# Side-Chain Preferences at the Interface of a Minibinder and an XRE Family Regulator

A phenylalanine, carried on a loop near the amino terminus and preceded by two acidic residues, is the most distinctive feature of the site examined here. It belongs to the target, an XRE family transcriptional regulator from Enterobacterales, whose partner in this study is a helical minibinder of 92 residues. All structures and binding outcomes are computed predictions, and none comes from an assay.

The target sequence, possibly one domain of the protein, is: MEDFNFHAFWNGLNKEDRVAFADKAGVTVGYIRTHLSYARRQPGLKTIRRLHQACTEHGAAVTMEELIRFFE

The starting design is: MAEELARRLRELAREAITSPEKRRVFRRTKRRIVRALESGRREGIEDALRKLKVIFASYGPEKGRRAAEIAEEVEGNPAKRRRLRELLRRMQ

Here is the predicted structure of the unmutated complex.
Amino acid sequence: MEDFNFHAFWNGLNKEDRVAFADKAGVTVGYIRTHLSYARRQPGLKTIRRLHQACTEHGAAVTMEELIRFFE
Amino acid sequence: MAEELARRLRELAREAITSPEKRRVFRRTKRRIVRALESGRREGIEDALRKLKVIFASYGPEKGRRAAEIAEEVEGNPAKRRRLRELLRRMQ
Repeated sequence: MEDFNFHAFWNGLNKEDRVAFADKAGVTVGYIRTHLSYARRQPGLKTIRRLHQACTEHGAAVTMEELIRFFE
Repeated sequence: MAEELARRLRELAREAITSPEKRRVFRRTKRRIVRALESGRREGIEDALRKLKVIFASYGPEKGRRAAEIAEEVEGNPAKRRRLRELLRRMQ
């Protein structure tokens, strides 16, 4: 089973999309860039839910389970 | 030649899009890609092809490379871009 790579997804977005993504997720671009994309901190469930919504709006076919697993 | 493109794209999607939830998201995303390709604008085409590459790269570097090859082949070729648009429109 292939895991979702949030780091690759995030780094593939252009600058405008990164700003919109962060806004949808309720966090800053810097926080995603330096912490979340490297899975250095496990966000709370509310934030993970928002990250999932932002991912799907920006074209990632990821499930909540796969996204949670990225942060484990 | 154009049918080879269709085969490669369908195989890539089958391997990456493995659940009904993923299918729903992919369907929405491909509609956005189709609209961008229909615009004919360089910026829209570049954005559409970037989105295609990013989606598949998120499920592995090999899938990302295959998507990038497709994107590169169609970027400078209007006939192949029309074929990609038609394929995406028809895919479940």

Each candidate is made from the running best and compared with it, and its substitutions are carried forward only if predicted binding improves.

## The second helix and the region around target Asp17

The first candidate carries V25I, in the binder's second helix. The original valine has no assignable contacts, because the starting design cannot be placed reliably on the target. With this substitution, predicted affinity rises, and the candidate becomes the running best. Ile25 rests against target Thr56, Ala61 and Thr63, where its extra carbon probably fills space that valine leaves open.

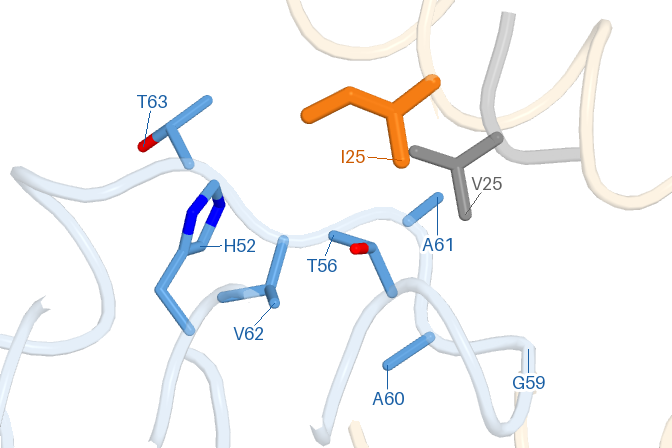
V25I is shown near target Thr56, Ala61 and Thr63, with the old side chain gray, the new one orange and target residues blue. These views use one predicted model apiece and draw its polar contacts as dashes; the text goes by what most predictions agree on, which may be fewer bonds.

I25M exchanges that isoleucine, lying on target Thr56, Ala61 and Thr63, for an unbranched side chain. Versus the running best, it is predicted to bind far worse. No dependable binding mode remains, which suggests that the patch needs the compact shape of isoleucine as well as its hydrophobicity.

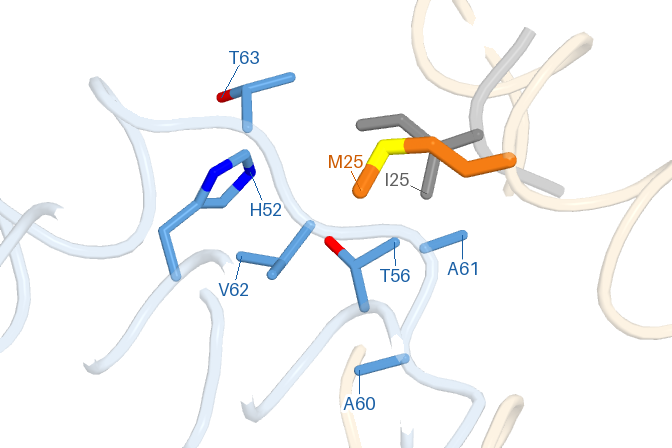
I25M is shown with target Thr56, Ala61, Val62 and Thr63.

In the binder's third helix, D47N replaces an aspartate lying close to target Asp17. Introduced into the binder, it gives an improved computed affinity and is retained. Asn47 only grazes Asp17, so the likely benefit is relief of repulsion between two carboxylates by a neutral residue of similar size.

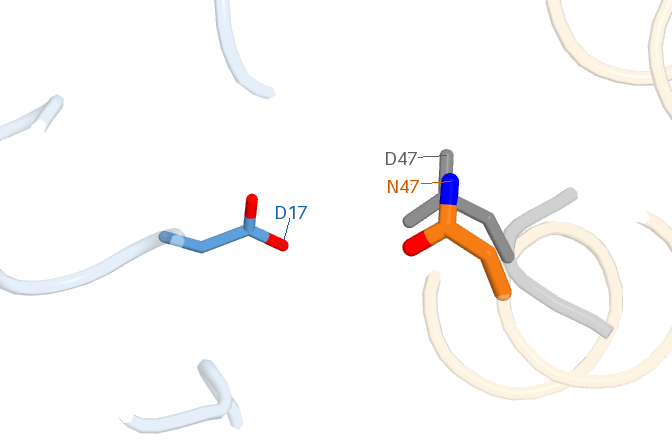
D47N is shown beside target Asp17.

The binder is next changed by E21Y, at a second-helix glutamate that leans on target Thr63. What follows for predicted binding is severe impairment. The complex can no longer be modelled with confidence, perhaps because this position has no room for an aromatic ring.

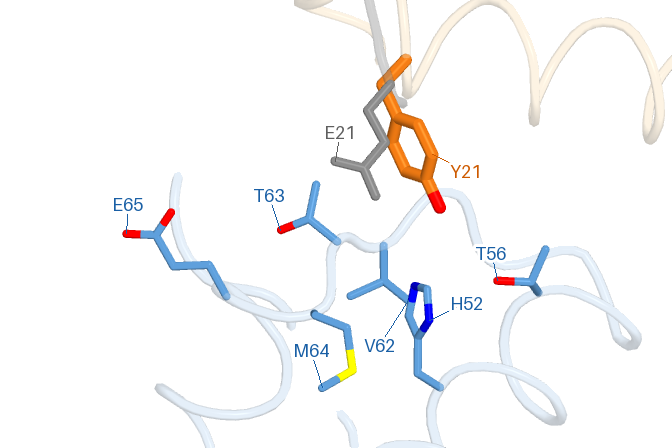
E21Y is shown with target Thr63, Met64 and Glu65.

## The target's phenylalanines and Glu66

Y59F removes the hydroxyl from binder Tyr59, which lies against target Asp3 and Phe4 and forms hydrogen bonds with target Glu66 and the Ala61 backbone. The variant's affinity is predicted to sink below that of the running best. Phe59 keeps only the Phe4 contact, and the missing hydrogen bonds are the probable cause.

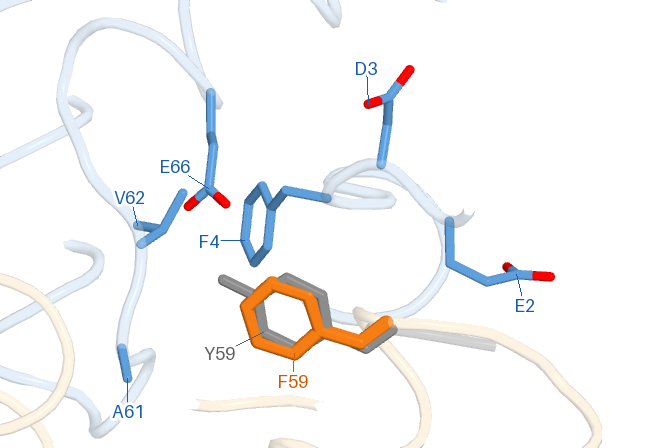
Y59F is shown among target Asp3, Phe4, Ala61 and Glu66.

It is through S19E that the binder is modified next, at a loop serine in marginal contact with target Thr63, and its modelled affinity falls. Glu19 merely brushes target Met1 and Thr63. Meanwhile, binder Lys22 loses its contact with target Glu66, and binder Tyr59 gives up both its Glu66 hydrogen bond and its contact with target Asp3. The added negative charge may unsettle the polar network around Glu66.

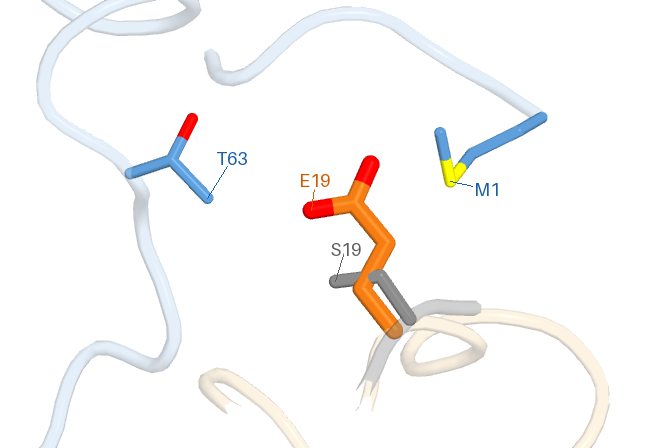
S19E is shown with target Met1 and Thr63.

V54A shortens a third-helix valine that sits on target Phe9 and Gly12. Versus the running best, it is expected to bind better, and it is carried forward. Ala54 keeps both contacts. Binder Asn47 gains hydrogen bonds to target Asn14 and Asp17, while binder Arg50 loses its salt bridge to Asp17. A methyl group may let the helix settle closer to the target, an approach that an opposing glycine readily permits.

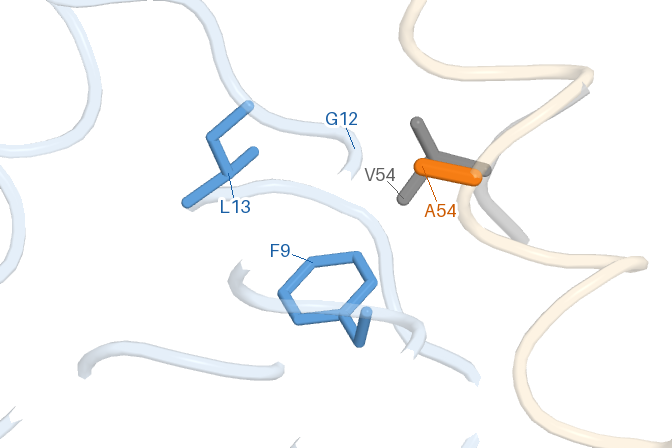
V54A is shown facing target Phe9, Gly12 and Leu13.

Y59R replaces the tyrosine that touches target Asp3 and Phe4 and bonds to Glu66 and the Ala61 backbone. Once introduced, it gives an improved predicted affinity and joins the running best. Arg59 preserves the Phe4 contact and the backbone hydrogen bond, and it now meets Glu66 in a salt bridge. This charge pairing plausibly outweighs the loss of the Asp3 contact, the hydrogen bond from binder Asn47 to target Asp17, and the salt bridge from binder Lys63 to target Glu2.

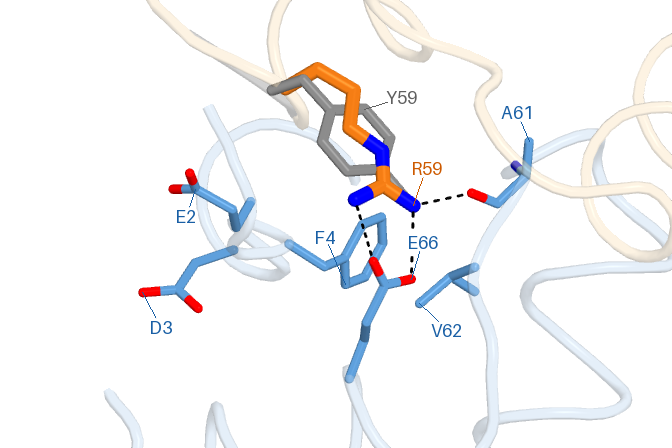
Y59R is shown with target Glu2, Phe4, Ala61 and Glu66.

The binder is then changed by R59F, at the arginine linking target Phe4, Ala61 and Glu66. A large impairment of computed binding follows. Phe59 touches Phe4 and Ala61, and binder Lys63 recovers its salt bridge to target Glu2, but the ring offers neither a hydrogen bond nor a charge. Phenylalanine thus trails both tyrosine and arginine, implying that polar bonding is what sets them apart from it.

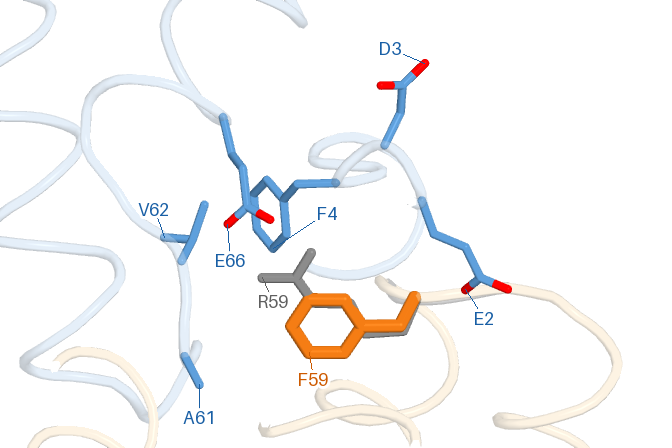
R59F is shown against target Phe4, Ala61 and Glu66.

## The first helix and the face of the third

R10A truncates an arginine in the binder's first helix that has no persistent contact with the target. The variant's affinity is predicted to stay about level with the running best, so Arg10 remains. Ala10 likewise finds no partner, and the salt bridge from binder Lys63 to target Glu2 reappears without evident benefit.

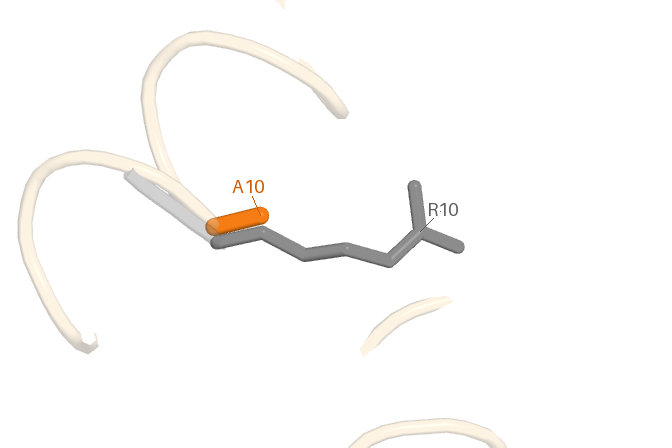
R10A is shown with no target residue near enough to be drawn.

Binder Ser58 nestles against target Phe4 and Phe9, and its backbone forms a hydrogen bond with that of target Asn5. When the binder is modified through S58T, its predicted affinity falls sharply, and no reliable placement on the target survives. Threonine adds only a methyl group, but branching so near the main chain may crowd the two rings and prevent the backbones from meeting.

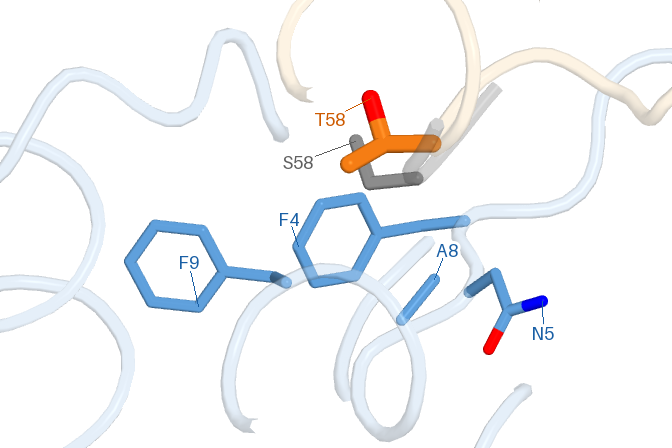
S58T is shown among target Phe4, Asn5, Ala8 and Phe9.

N47K puts a positive charge in place of the asparagine that bonds to target Asn14. Versus the running best, it binds far worse in the model. Lys47 forms a salt bridge with target Asp17 but abandons Asn14. Binder Arg59 gains a hydrogen bond to the backbone of target Glu2, whereas binder Lys22 leaves target Thr63 and binder Thr29 loses its hydrogen bond to the backbone of target Gly59. Since asparagine surpasses both aspartate and lysine, a short neutral amide seems to fit better than either charge.

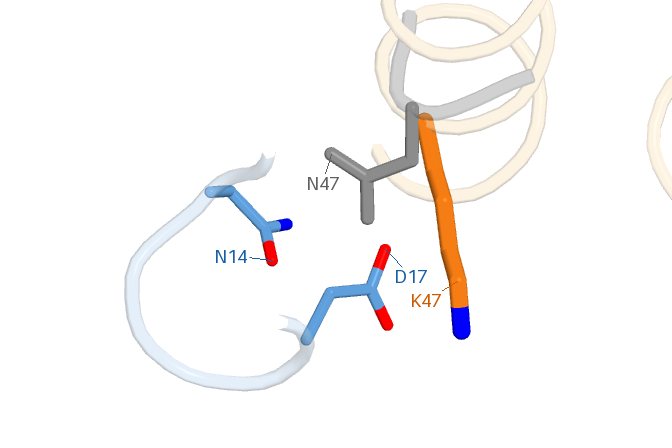
N47K is shown beside target Asn14 and Asp17.

A54Y enlarges the alanine that faces target Phe9 and Gly12. Introduced into the binder, it gives a badly compromised predicted affinity. Tyr54 additionally reaches target Leu13, but binder Arg50 comes away from Gly12, binder Lys51 loses its salt bridge to target Asp17, and the bond from binder Thr29 to target Gly59 breaks. The ring probably wedges the surfaces apart, consistent with a preference running from alanine through valine to tyrosine.

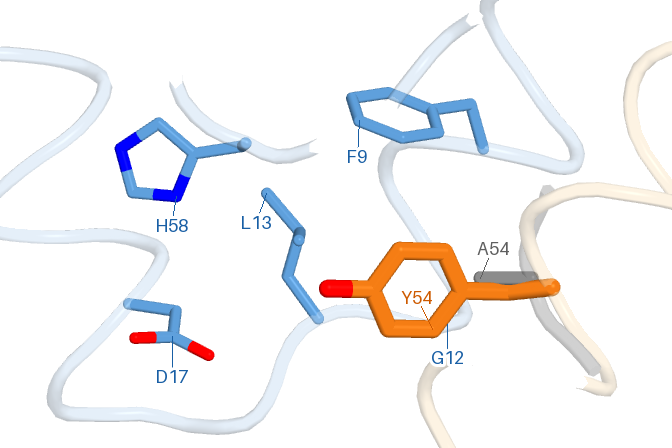
A54Y is shown with target Phe9, Gly12, Leu13, Asp17 and His58.

## The periphery of the interface

The binder is changed by R10A, E62R and R85A together, in its first, fourth and fifth helices, where none of the original residues steadily touches the target. What follows for predicted binding is enhancement, and all three are kept. The new side chains also lack stable target contacts. Binder Lys51 gains a hydrogen bond to the backbone of target His58, while binder Thr29 loses its bond to target Gly59.

These contacts do not clearly explain the gain. R10A alone makes little difference, and the other two substitutions are never separated, so none can be credited individually.

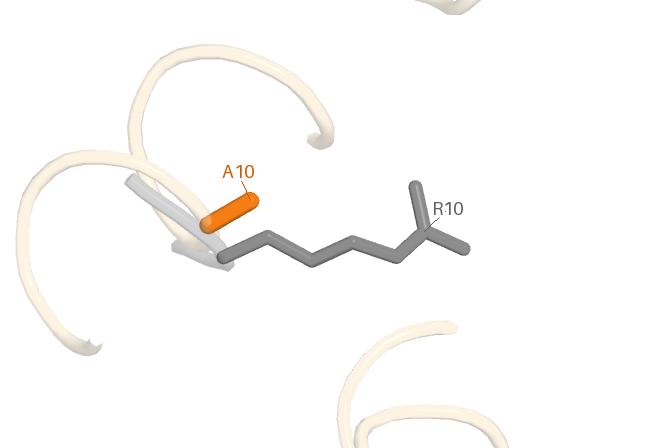
R10A is shown in close-up, with no target residue within drawing range.

I17V trims a binder loop isoleucine that just reaches target Ala61. This variant's affinity is expected to stay roughly level with the running best, and it is not adopted. Val17 makes the same glancing contact, so the deleted carbon probably contributes little. The hydrogen bond from binder Thr29 to target Gly59 returns, which suggests that this bond is not decisive by itself.

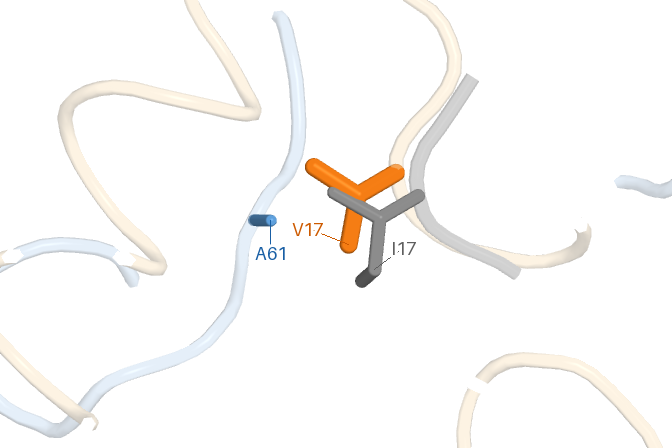
I17V is shown near target Ala61.

Binder Arg32, in the second helix, donates a hydrogen bond to the backbone of target Glu57. It is through R32W that this position is modified, and computed affinity falls. Trp32 holds no lasting contact with the target. Binder Arg28 gains a bond to the backbone of target Thr56, but binder Lys51 loses its bond to target His58. The rigid indole apparently cannot reproduce the reach of arginine's flexible donor group.

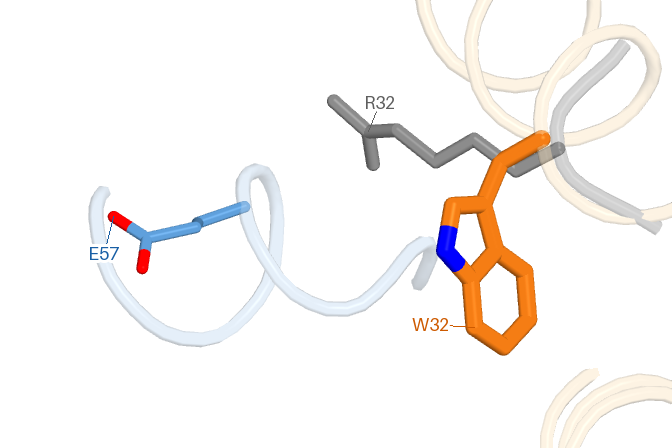
R32W is shown beside target Glu57.

## The interface as a whole

The best design overall combines R10A, V25I, D47N, V54A, Y59R, E62R and R85A. It is predicted to bind far better than the starting design, and its interface is modelled with confidence.

Its sequence is: MAEELARRLAELAREAITSPEKRRIFRRTKRRIVRALESGRREGIENALRKLKAIFASRGPRKGRRAAEIAEEVEGNPAKRRRLAELLRRMQ

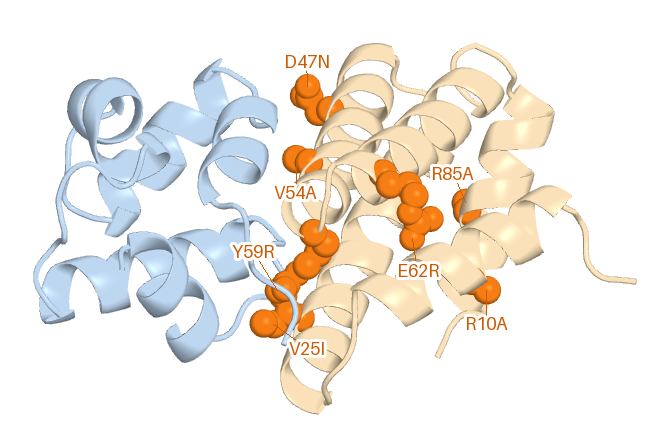
The whole final complex is shown with the target pale blue, the binder pale orange and the side chains that differ from the start as orange spheres.

The predictions favor an interface carried by the binder's second and third helices. On the third, they favor small side chains opposite the target's aromatic patch, with Ala54 on target Phe9 and Gly12, and Ser58 on target Phe4 and Phe9. Polar residues flank this pair. Neutral Asn47 bonds to target Asn14, and Arg59 combines contact with target Phe4, a hydrogen bond to the Ala61 backbone and a salt bridge to Glu66.

On the second helix, they favor branched, hydrophobic Ile25 against target Thr56 and Ala61, and a long donor, Arg32, for the backbone of target Glu57. Binder Lys22, Lys51 and, from the fourth helix, Lys63 pair with target Glu66, Asp17 and Glu2 respectively, although no candidate varies these lysines.

The binder residues that the predictions disfavor are tyrosine at position 21 or 54, methionine at 25, tryptophan at 32, threonine at 58, phenylalanine at 59, glutamate at 19, and aspartate or lysine at 47. In these models, the target rewards a close fit and well-placed polar groups, and an added contact or salt bridge can cost more than it gains if it disturbs the rest of the interface.